Substitutions in a minibinder against a DUF1652 domain-containing protein

A lone tyrosine sits in a loop of the target, a DUF1652 domain-containing protein, just ahead of a strand in the binding site. The 71-residue minibinder pairs its backbone with that strand and with another near the target's tail. All structures and effects on binding described here come from computational predictions of the complex, not from measurement.

Target sequence: MLSTLELRDIIEKSFLPVRCRCTLAADQSLTVQLFNRGSPHYDLQVTGIRPEQLDSNRAIASLVSRMRCDLLDRQVVVPLRDAS

Starting binder: GPLPYDRPAEAELKDGRVLPVRIIAPIGNRTIAEAKRSDYAALEANRDQEAILRIKDNGTTIVIRFTVVVQ

In silico complex, binder last:
Amino acid sequence: MLSTLELRDIIEKSFLPVRCRCTLAADQSLTVQLFNRGSPHYDLQVTGIRPEQLDSNRAIASLVSRMRCDLLDRQVVVPLRDAS
Amino acid sequence: GPLPYDRPAEAELKDGRVLPVRIIAPIGNRTIAEAKRSDYAALEANRDQEAILRIKDNGTTIVIRFTVVVQ
Repeated sequence: MLSTLELRDIIEKSFLPVRCRCTLAADQSLTVQLFNRGSPHYDLQVTGIRPEQLDSNRAIASLVSRMRCDLLDRQVVVPLRDAS
Repeated sequence: GPLPYDRPAEAELKDGRVLPVRIIAPIGNRTIAEAKRSDYAALEANRDQEAILRIKDNGTTIVIRFTVVVQ
């Protein structure tokens, strides 16, 4: 079982070269932030991640893959007209 | 995987309004979302502006900065 410090380090390094900050919230859940631009503001944040659910390399890889995919969805298109 | 499909979400517009939207599908680097017709004027007023999408998924919250694209 990995310590919280080790888990956070693995997560942050797994996102390179995308800058990642992984922090522990007061409720002991993890918050992962990704920064895809050269600004101090995150582009994607996921909160409420339970560390006990990240108990294998496969689980960590799955989280990283999902968040990389979510980061690629940078436009949300809202159709305003009725489709016939 | 991609963003949760067919899930309710909220779009927080640059002017501070928070509108319910529904995530329909991804297409390339875009996500298609459905909004109420009563909210179309607010979306149009914020077209091409940055906004925040908030999605709750079984105990996690996903927050994404995105550009409003109105079609």

Each mutant is built on the incumbent, the best design so far, and compared with it. Its substitutions carry forward only if it becomes the new incumbent. Substituted residues always belong to the binder, and the partners they touch belong to the target.

1. Q: Binder Arg37, in the helix, forms a salt bridge with target Asp82. What does Arg37His do?

A: Predicted binding stays about the same, and the incumbent stands. Histidine only grazes Asp82, which suggests that this salt bridge is dispensable in the starting design.

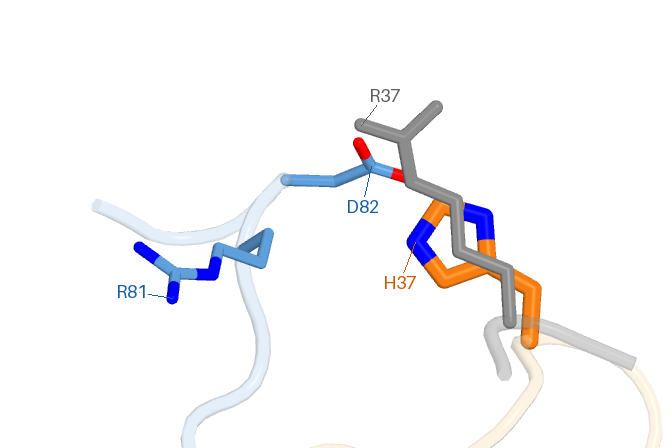
Arg37His near target Arg81 and Asp82, with the old side chain gray, the new one orange and target residues blue. Dashes in these pictures mark polar contacts in a single prediction; some don't hold up in repeat predictions, and the text doesn't count them.

2. Q: Helix residue Tyr40 rests on target Leu80, while Arg65 in strand 5 lies against Asp43 and hydrogen-bonds to the backbones of Tyr42 and Asp43. How does Tyr40Val + Arg65Trp fare?

A: The pair is predicted to weaken binding. The binder cannot be placed reliably on the target, so no contacts explain the loss or show which substitution causes it.

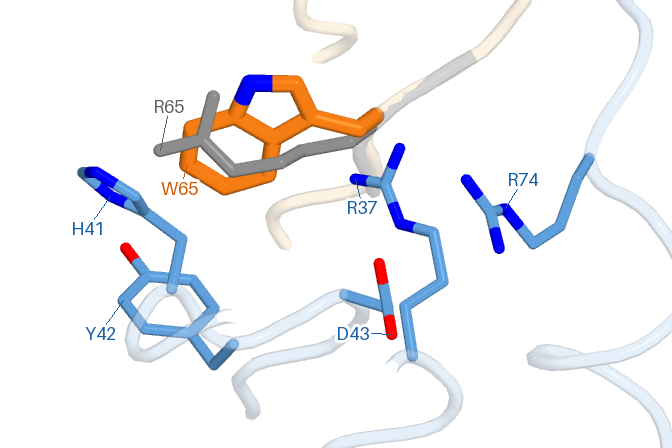
Arg65Trp among target Arg37, His41, Tyr42, Asp43 and Arg74.

3. Q: Phe66, in strand 5, leans on target Val76. What follows from Phe66Leu?

A: It is predicted to strengthen binding, and this mutant becomes the incumbent. Leucine lies along the target from Asp73 to Val76, while binder Asn29 and Tyr40 gain hydrogen bonds to the backbones of Gln75 and Arg81, respectively. A smaller aliphatic side chain probably fits this stretch better than a rigid ring.

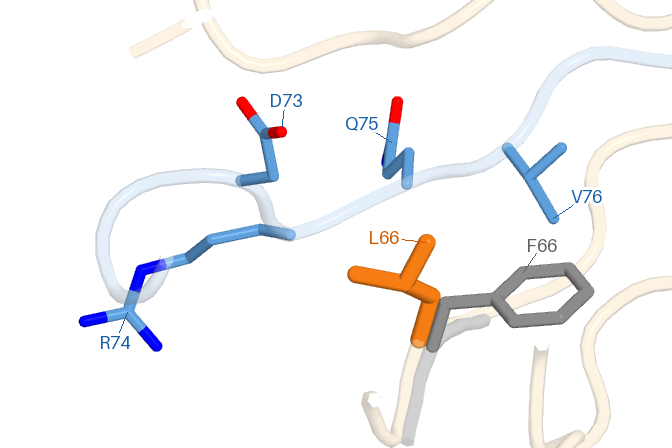
Phe66Leu beside target Asp73, Arg74, Gln75 and Val76.

4. Q: Binder Arg37 pairs with target Asp82, and Val70 in strand 5 touches Leu80. What happens with Arg37Pro + Val70Ala?

A: Weaker binding is predicted. Proline finds no lasting partner, alanine meets Pro79 instead of Leu80, and binder Asn29 and Thr31 lose backbone hydrogen bonds. Proline may disturb the helix, or alanine may be too short to cover Leu80.

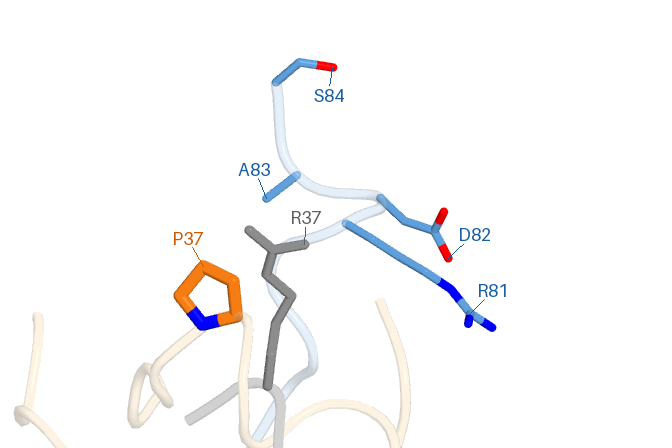
Arg37Pro near target Arg81, Asp82, Ala83 and Ser84.

5. Q: Loop residue Leu3 touches target Asp70 and Asp73. Gln71, ending strand 5, lies on Val77 and pairs its backbone with Val78 and Leu80. What is the effect of Leu3Lys + Gln71Trp?

A: Binding is predicted to weaken. The modelled complex is too uncertain for its contacts to be read, leaving the cause open.

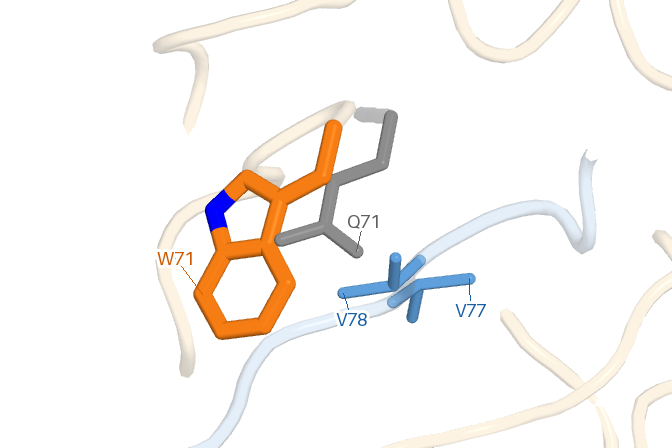
Gln71Trp beside target Val77 and Val78.

6. Q: Ala33 in strand 3 pairs its backbone with target Val77, and Leu66 runs along Asp73 to Val76. How does Ala33Val + Leu66Tyr compare?

A: This mutant is predicted to bind more weakly. Valine adds contact with Val76 and Val78 and tyrosine keeps leucine's partners, but binder Tyr40 loses its bond to Arg81. A poorly fitting ring at binder position 66 would echo the phenylalanine result, though tyrosine is not tested alone.

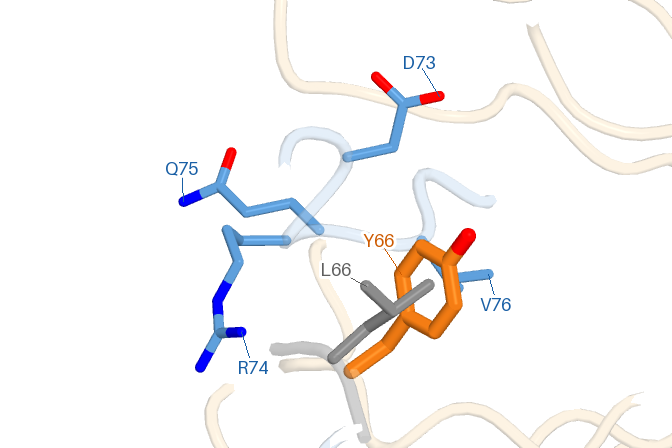
Leu66Tyr against target Asp73 through Val76.

7. Q: Thr60, in strand 5, only brushes target Val46 through Ile49. What comes of Thr60Leu?

A: Stronger binding is predicted, so Leu60 joins the incumbent. It settles against Val46, Gly48 and Ile49, probably because a longer, nonpolar side chain can cover this hydrophobic patch. The gain comes even though binder Tyr40 loses its bond to Arg81.

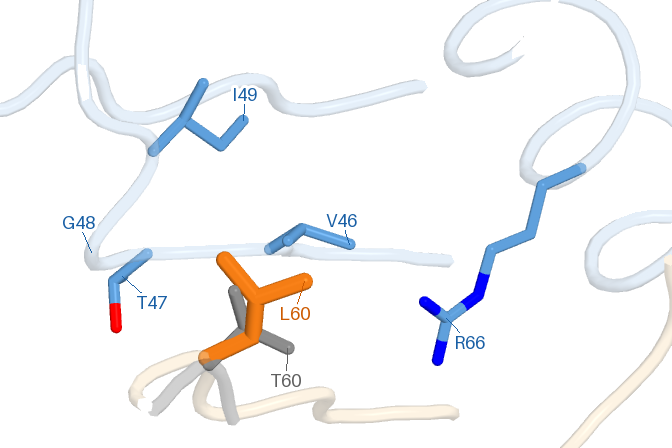
Thr60Leu near target Val46, Thr47, Gly48 and Ile49.

8. Q: Helix residue Glu44 touches target Leu80, and Asp57 in strand 4 forms a salt bridge with target Arg66. What does Glu44Val + Asp57Val do?

A: Together they are predicted to weaken binding. Neither valine keeps hold of the target. Valine lacks both glutamate's reach and aspartate's charge, so either loss could be responsible.

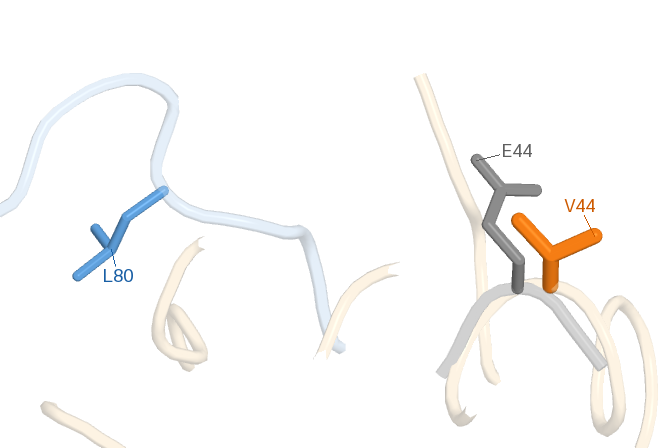
Glu44Val near target Leu80.

9. Q: Arg30 in strand 3 hydrogen-bonds to target Gln75 and lies across Val77, while Leu66 spans Asp73 to Val76. Where does Arg30Lys + Leu66Val stand?

A: Predicted binding is essentially unchanged, and neither substitution is kept. Lysine retains only Val77, and valine retains Arg74 and Val76. New contacts from binder Arg65 to Asp43 and Arg74 may offset the losses.

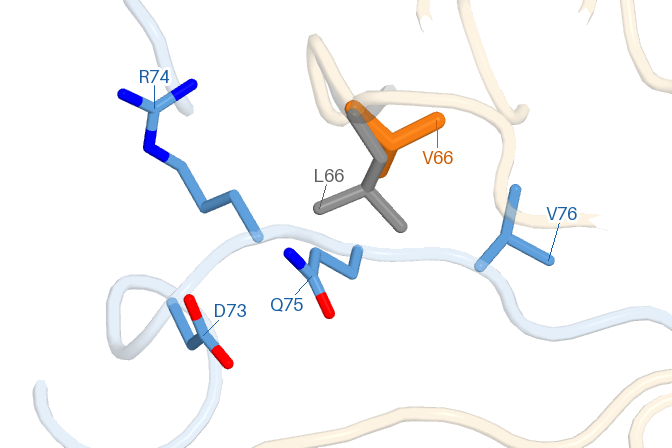
Leu66Val beside target Asp73 through Val76.

10. Q: Thr31 in strand 3 hydrogen-bonds to target Asp73 and pairs its backbone with Gln75 and Val77. Ile64 in strand 5 rests on target Leu44. What results from Thr31Pro + Ile64Gln?

A: The pair is predicted to strengthen binding, and both carry forward. Proline, which has no backbone amide hydrogen, gives up the Gln75 bond but keeps the one to Val77 and nestles against Asp73 and Val76. Glutamine still touches Leu44 and adds a hydrogen bond to the Asp70 backbone. The new packing, the new bond or both may account for the gain.

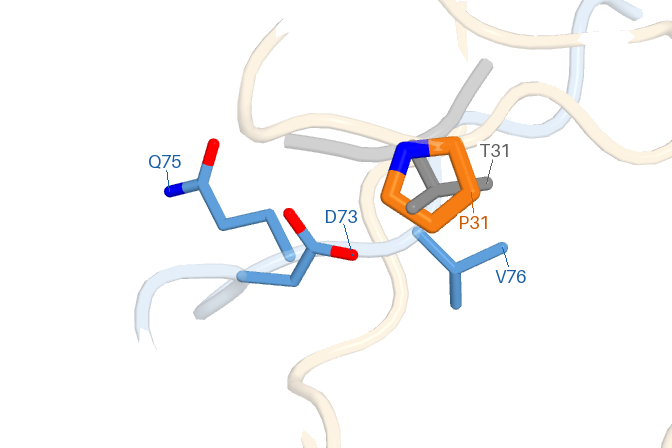
Thr31Pro near target Asp73, Gln75 and Val76.

11. Q: In this incumbent, helix residue Tyr40 covers target Leu80 and again hydrogen-bonds to the Arg81 backbone. How does Tyr40Met fare?

A: It is predicted to weaken binding greatly. Methionine touches Val78 instead, while binder Glu44 leaves Leu80 and binder Leu53 leaves Val76. Tyrosine's broad ring and hydroxyl probably hold the target's tail in a way that a flexible, nonpolar chain cannot.

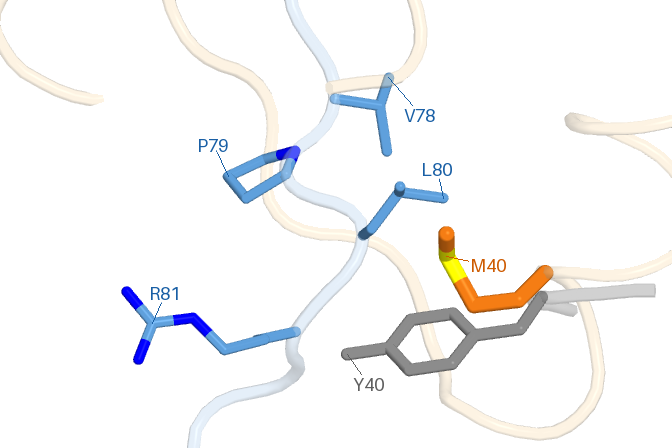
Tyr40Met beside target Val78, Pro79, Leu80 and Arg81.

12. Q: Glu50, in strand 4, forms a salt bridge with the target's Arg37. What follows from Glu50Lys?

A: Much weaker binding is predicted. Lysine has no stable partner, and binder Tyr40 and Glu44 lose contacts with the target's tail. The likely cause is charge reversal, which turns attraction to the arginine into repulsion.

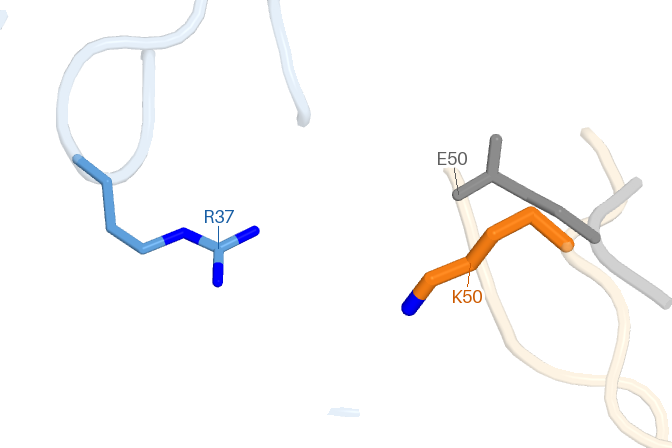
Glu50Lys near target Arg37.

13. Q: Loop residue Ala35 skims target Val78, and Leu66 lies along Asp73 to Val76. What happens with Ala35Leu + Leu66Glu?

A: Binding is predicted to weaken sharply. Leu35 still only skims Val78. Glutamate bonds to the Gln75 backbone but loses Asp73, and binder Tyr40 and Glu44 again lose tail contacts. Placing a negative charge near Asp73 and hydrophobic Val76 is plausibly costly, although Leu35 may contribute.

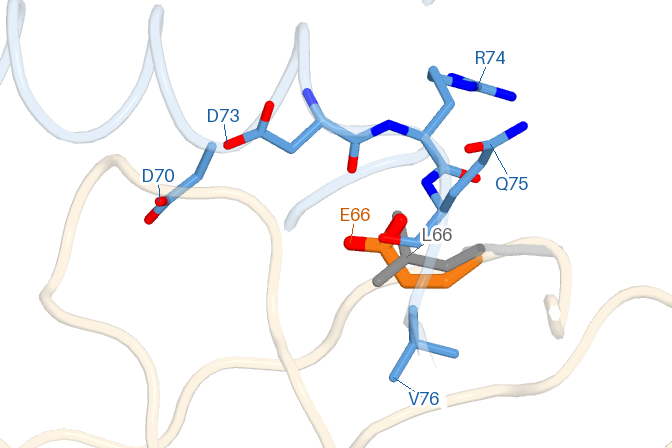
Leu66Glu near target Asp70 and Asp73 through Val76.

14. Q: Pro26 in strand 2 has no regular partner on the target. Val63 in strand 5 leans on target Tyr42 and pairs its backbone with Gln45. What is the effect of Pro26Arg + Val63Asp?

A: This pair is predicted to strengthen binding greatly and enters the incumbent. Arginine forms a salt bridge with Asp73 and a hydrogen bond to the Cys69 backbone. Aspartate keeps valine's contacts and adds a hydrogen bond to Gln45. The added polar links probably explain the gain, though each substitution's share is unknown.

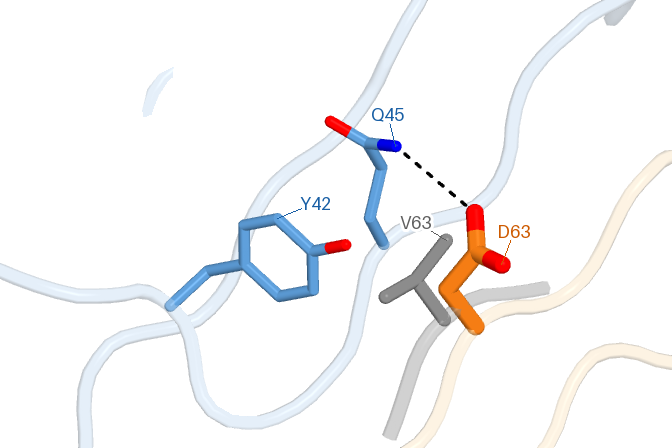
Val63Asp beside target Tyr42 and Gln45.

15. Q: In strand 3, Ile32 rests on target Val77 and Pro79, and Ala33 pairs its backbone with Val77. How does Ile32Ser + Ala33Val compare?

A: Little change in binding is predicted, so the incumbent stays. Serine scarcely reaches Val77, while valine keeps the backbone bond and gains Val76. Binder Tyr40 trades Leu80 and Arg81 for Val78, and Glu44 leaves Leu80. The contacts do not clearly explain why these losses are tolerated.

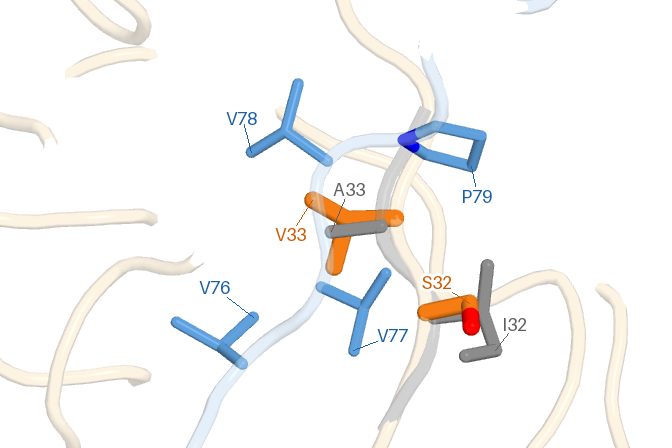
Ile32Ser + Ala33Val along target Val76 through Pro79.

16. Q: Binder Arg37 now bonds to the backbones of target Arg81 and Asp82 and touches Ala83, while Tyr40 holds Leu80 and Arg81. What does Arg37Pro + Tyr40Lys do?

A: Predicted binding weakens markedly. Proline makes only glancing contact, lysine keeps Leu80 without the Arg81 bond, and binder Arg26 loses its salt bridge. Changing both helix residues probably loosens the hold on the target's tail.

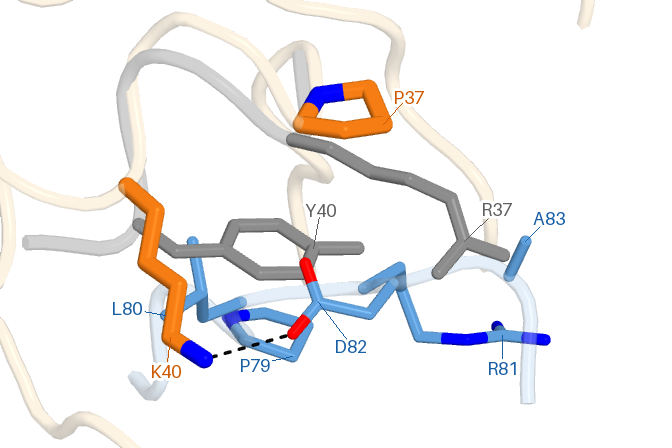
Arg37Pro + Tyr40Lys near target Pro79 through Ala83.

17. Q: Asp63, in strand 5, touches target Tyr42 and hydrogen-bonds to Gln45. What comes of Asp63Tyr?

A: Binding is predicted to stay about level, and aspartate remains. Tyrosine preserves the backbone pairing and lies against Tyr42, Gln45 and Thr47. Broader packing may make up for the lost side-chain hydrogen bond.

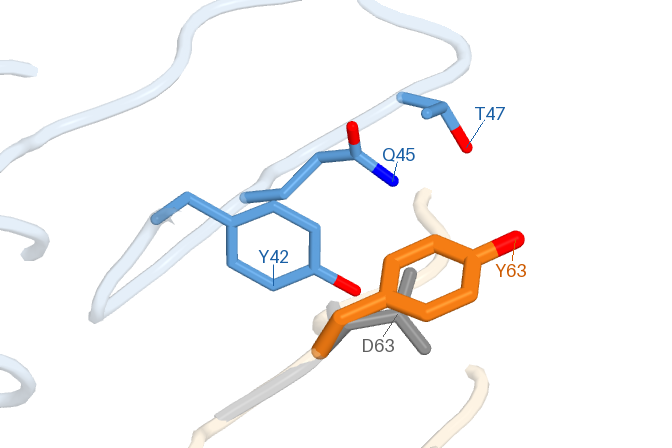
Asp63Tyr beside target Tyr42, Gln45 and Thr47.

18. Q: Val68, in strand 5, lightly touches target Val76 and Val78. How does Val68Phe fare?

A: The substitution is predicted to weaken binding. Phenylalanine presses on Val76, but binder Tyr40 loses its Arg81 bond, Glu44 leaves Leu80 and Ile52 leaves Tyr42. The bulky ring seems to gain local contact at the expense of the wider fit.

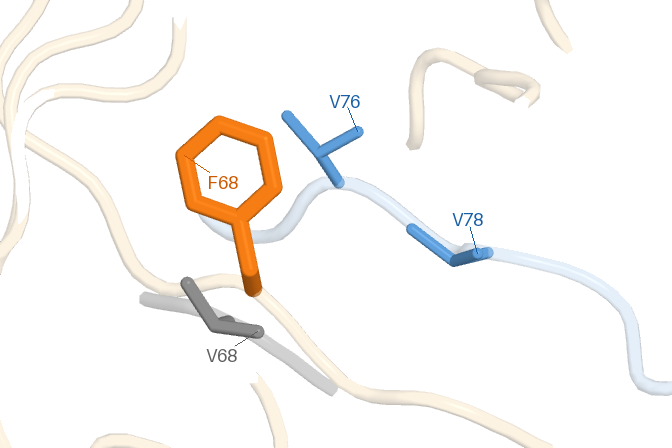
Val68Phe near target Val76 and Val78.

19. Q: Arg30 hydrogen-bonds to target Gln75 and lies across Val77, while binder Arg37 engages Arg81 through Ala83. What results from Arg30Ile + Arg37Ala?

A: Weaker binding is predicted. Isoleucine keeps the packing without the hydrogen bond, alanine hardly reaches Arg81, and binder Tyr40 switches its bond from Arg81 to Pro79. Losing the arginines' hydrogen bonds is a likely cause, but neither substitution is isolated.

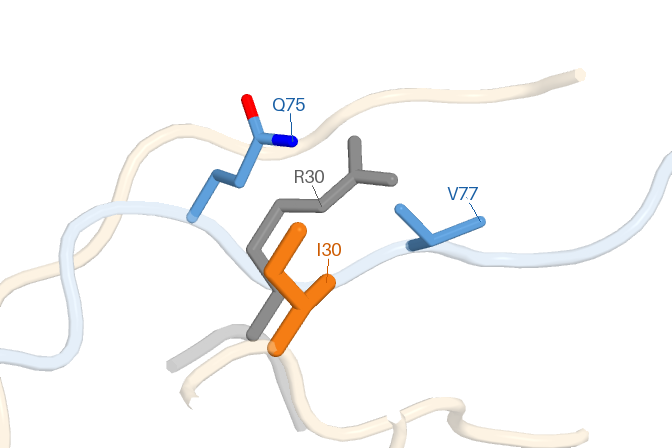
Arg30Ile beside target Gln75 and Val77.

The best design overall is mutant 14, which carries Pro26Arg + Thr31Pro + Thr60Leu + Val63Asp + Ile64Gln + Phe66Leu. It is predicted to bind far more strongly than the starting binder, and its interface is modelled with confidence.

Final binder: GPLPYDRPAEAELKDGRVLPVRIIARIGNRPIAEAKRSDYAALEANRDQEAILRIKDNGLTIDQRLTVVVQ

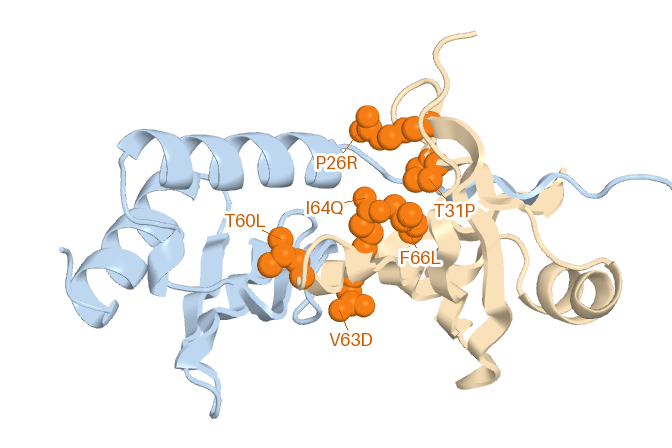
The whole final complex, with the target pale blue, the binder pale orange and side chains that differ from the start as orange spheres.

Against this target, the predictions favor a binder built on backbone pairing: strand 5 runs along target Asp43 to Thr47 and Arg74 to Leu80, and strand 3 pairs with Val77. On that frame they favor leucine at binder position 60, over target Val46 and Ile49, and a medium-sized aliphatic residue at binder position 66. Single substitutions also support keeping binder Tyr40 against target Leu80 and Arg81, and an acidic residue at position 50, facing target Arg37.

Support for other binder positions comes from paired substitutions. These favor Arg26 reaching target Asp73, Pro31 together with Gln64, Glu44 against target Leu80, Asp57 opposite target Arg66, and a residue at position 37 able to hydrogen-bond to the target's tail. Position 63 accepts either aspartate or tyrosine.

The predictions disfavor a positive charge at binder position 50, a bulky ring at 66 or 68, and the loss of tyrosine at 40. With less certainty, since these come only in pairs, they also argue against an acidic residue at binder position 66 and proline at 37.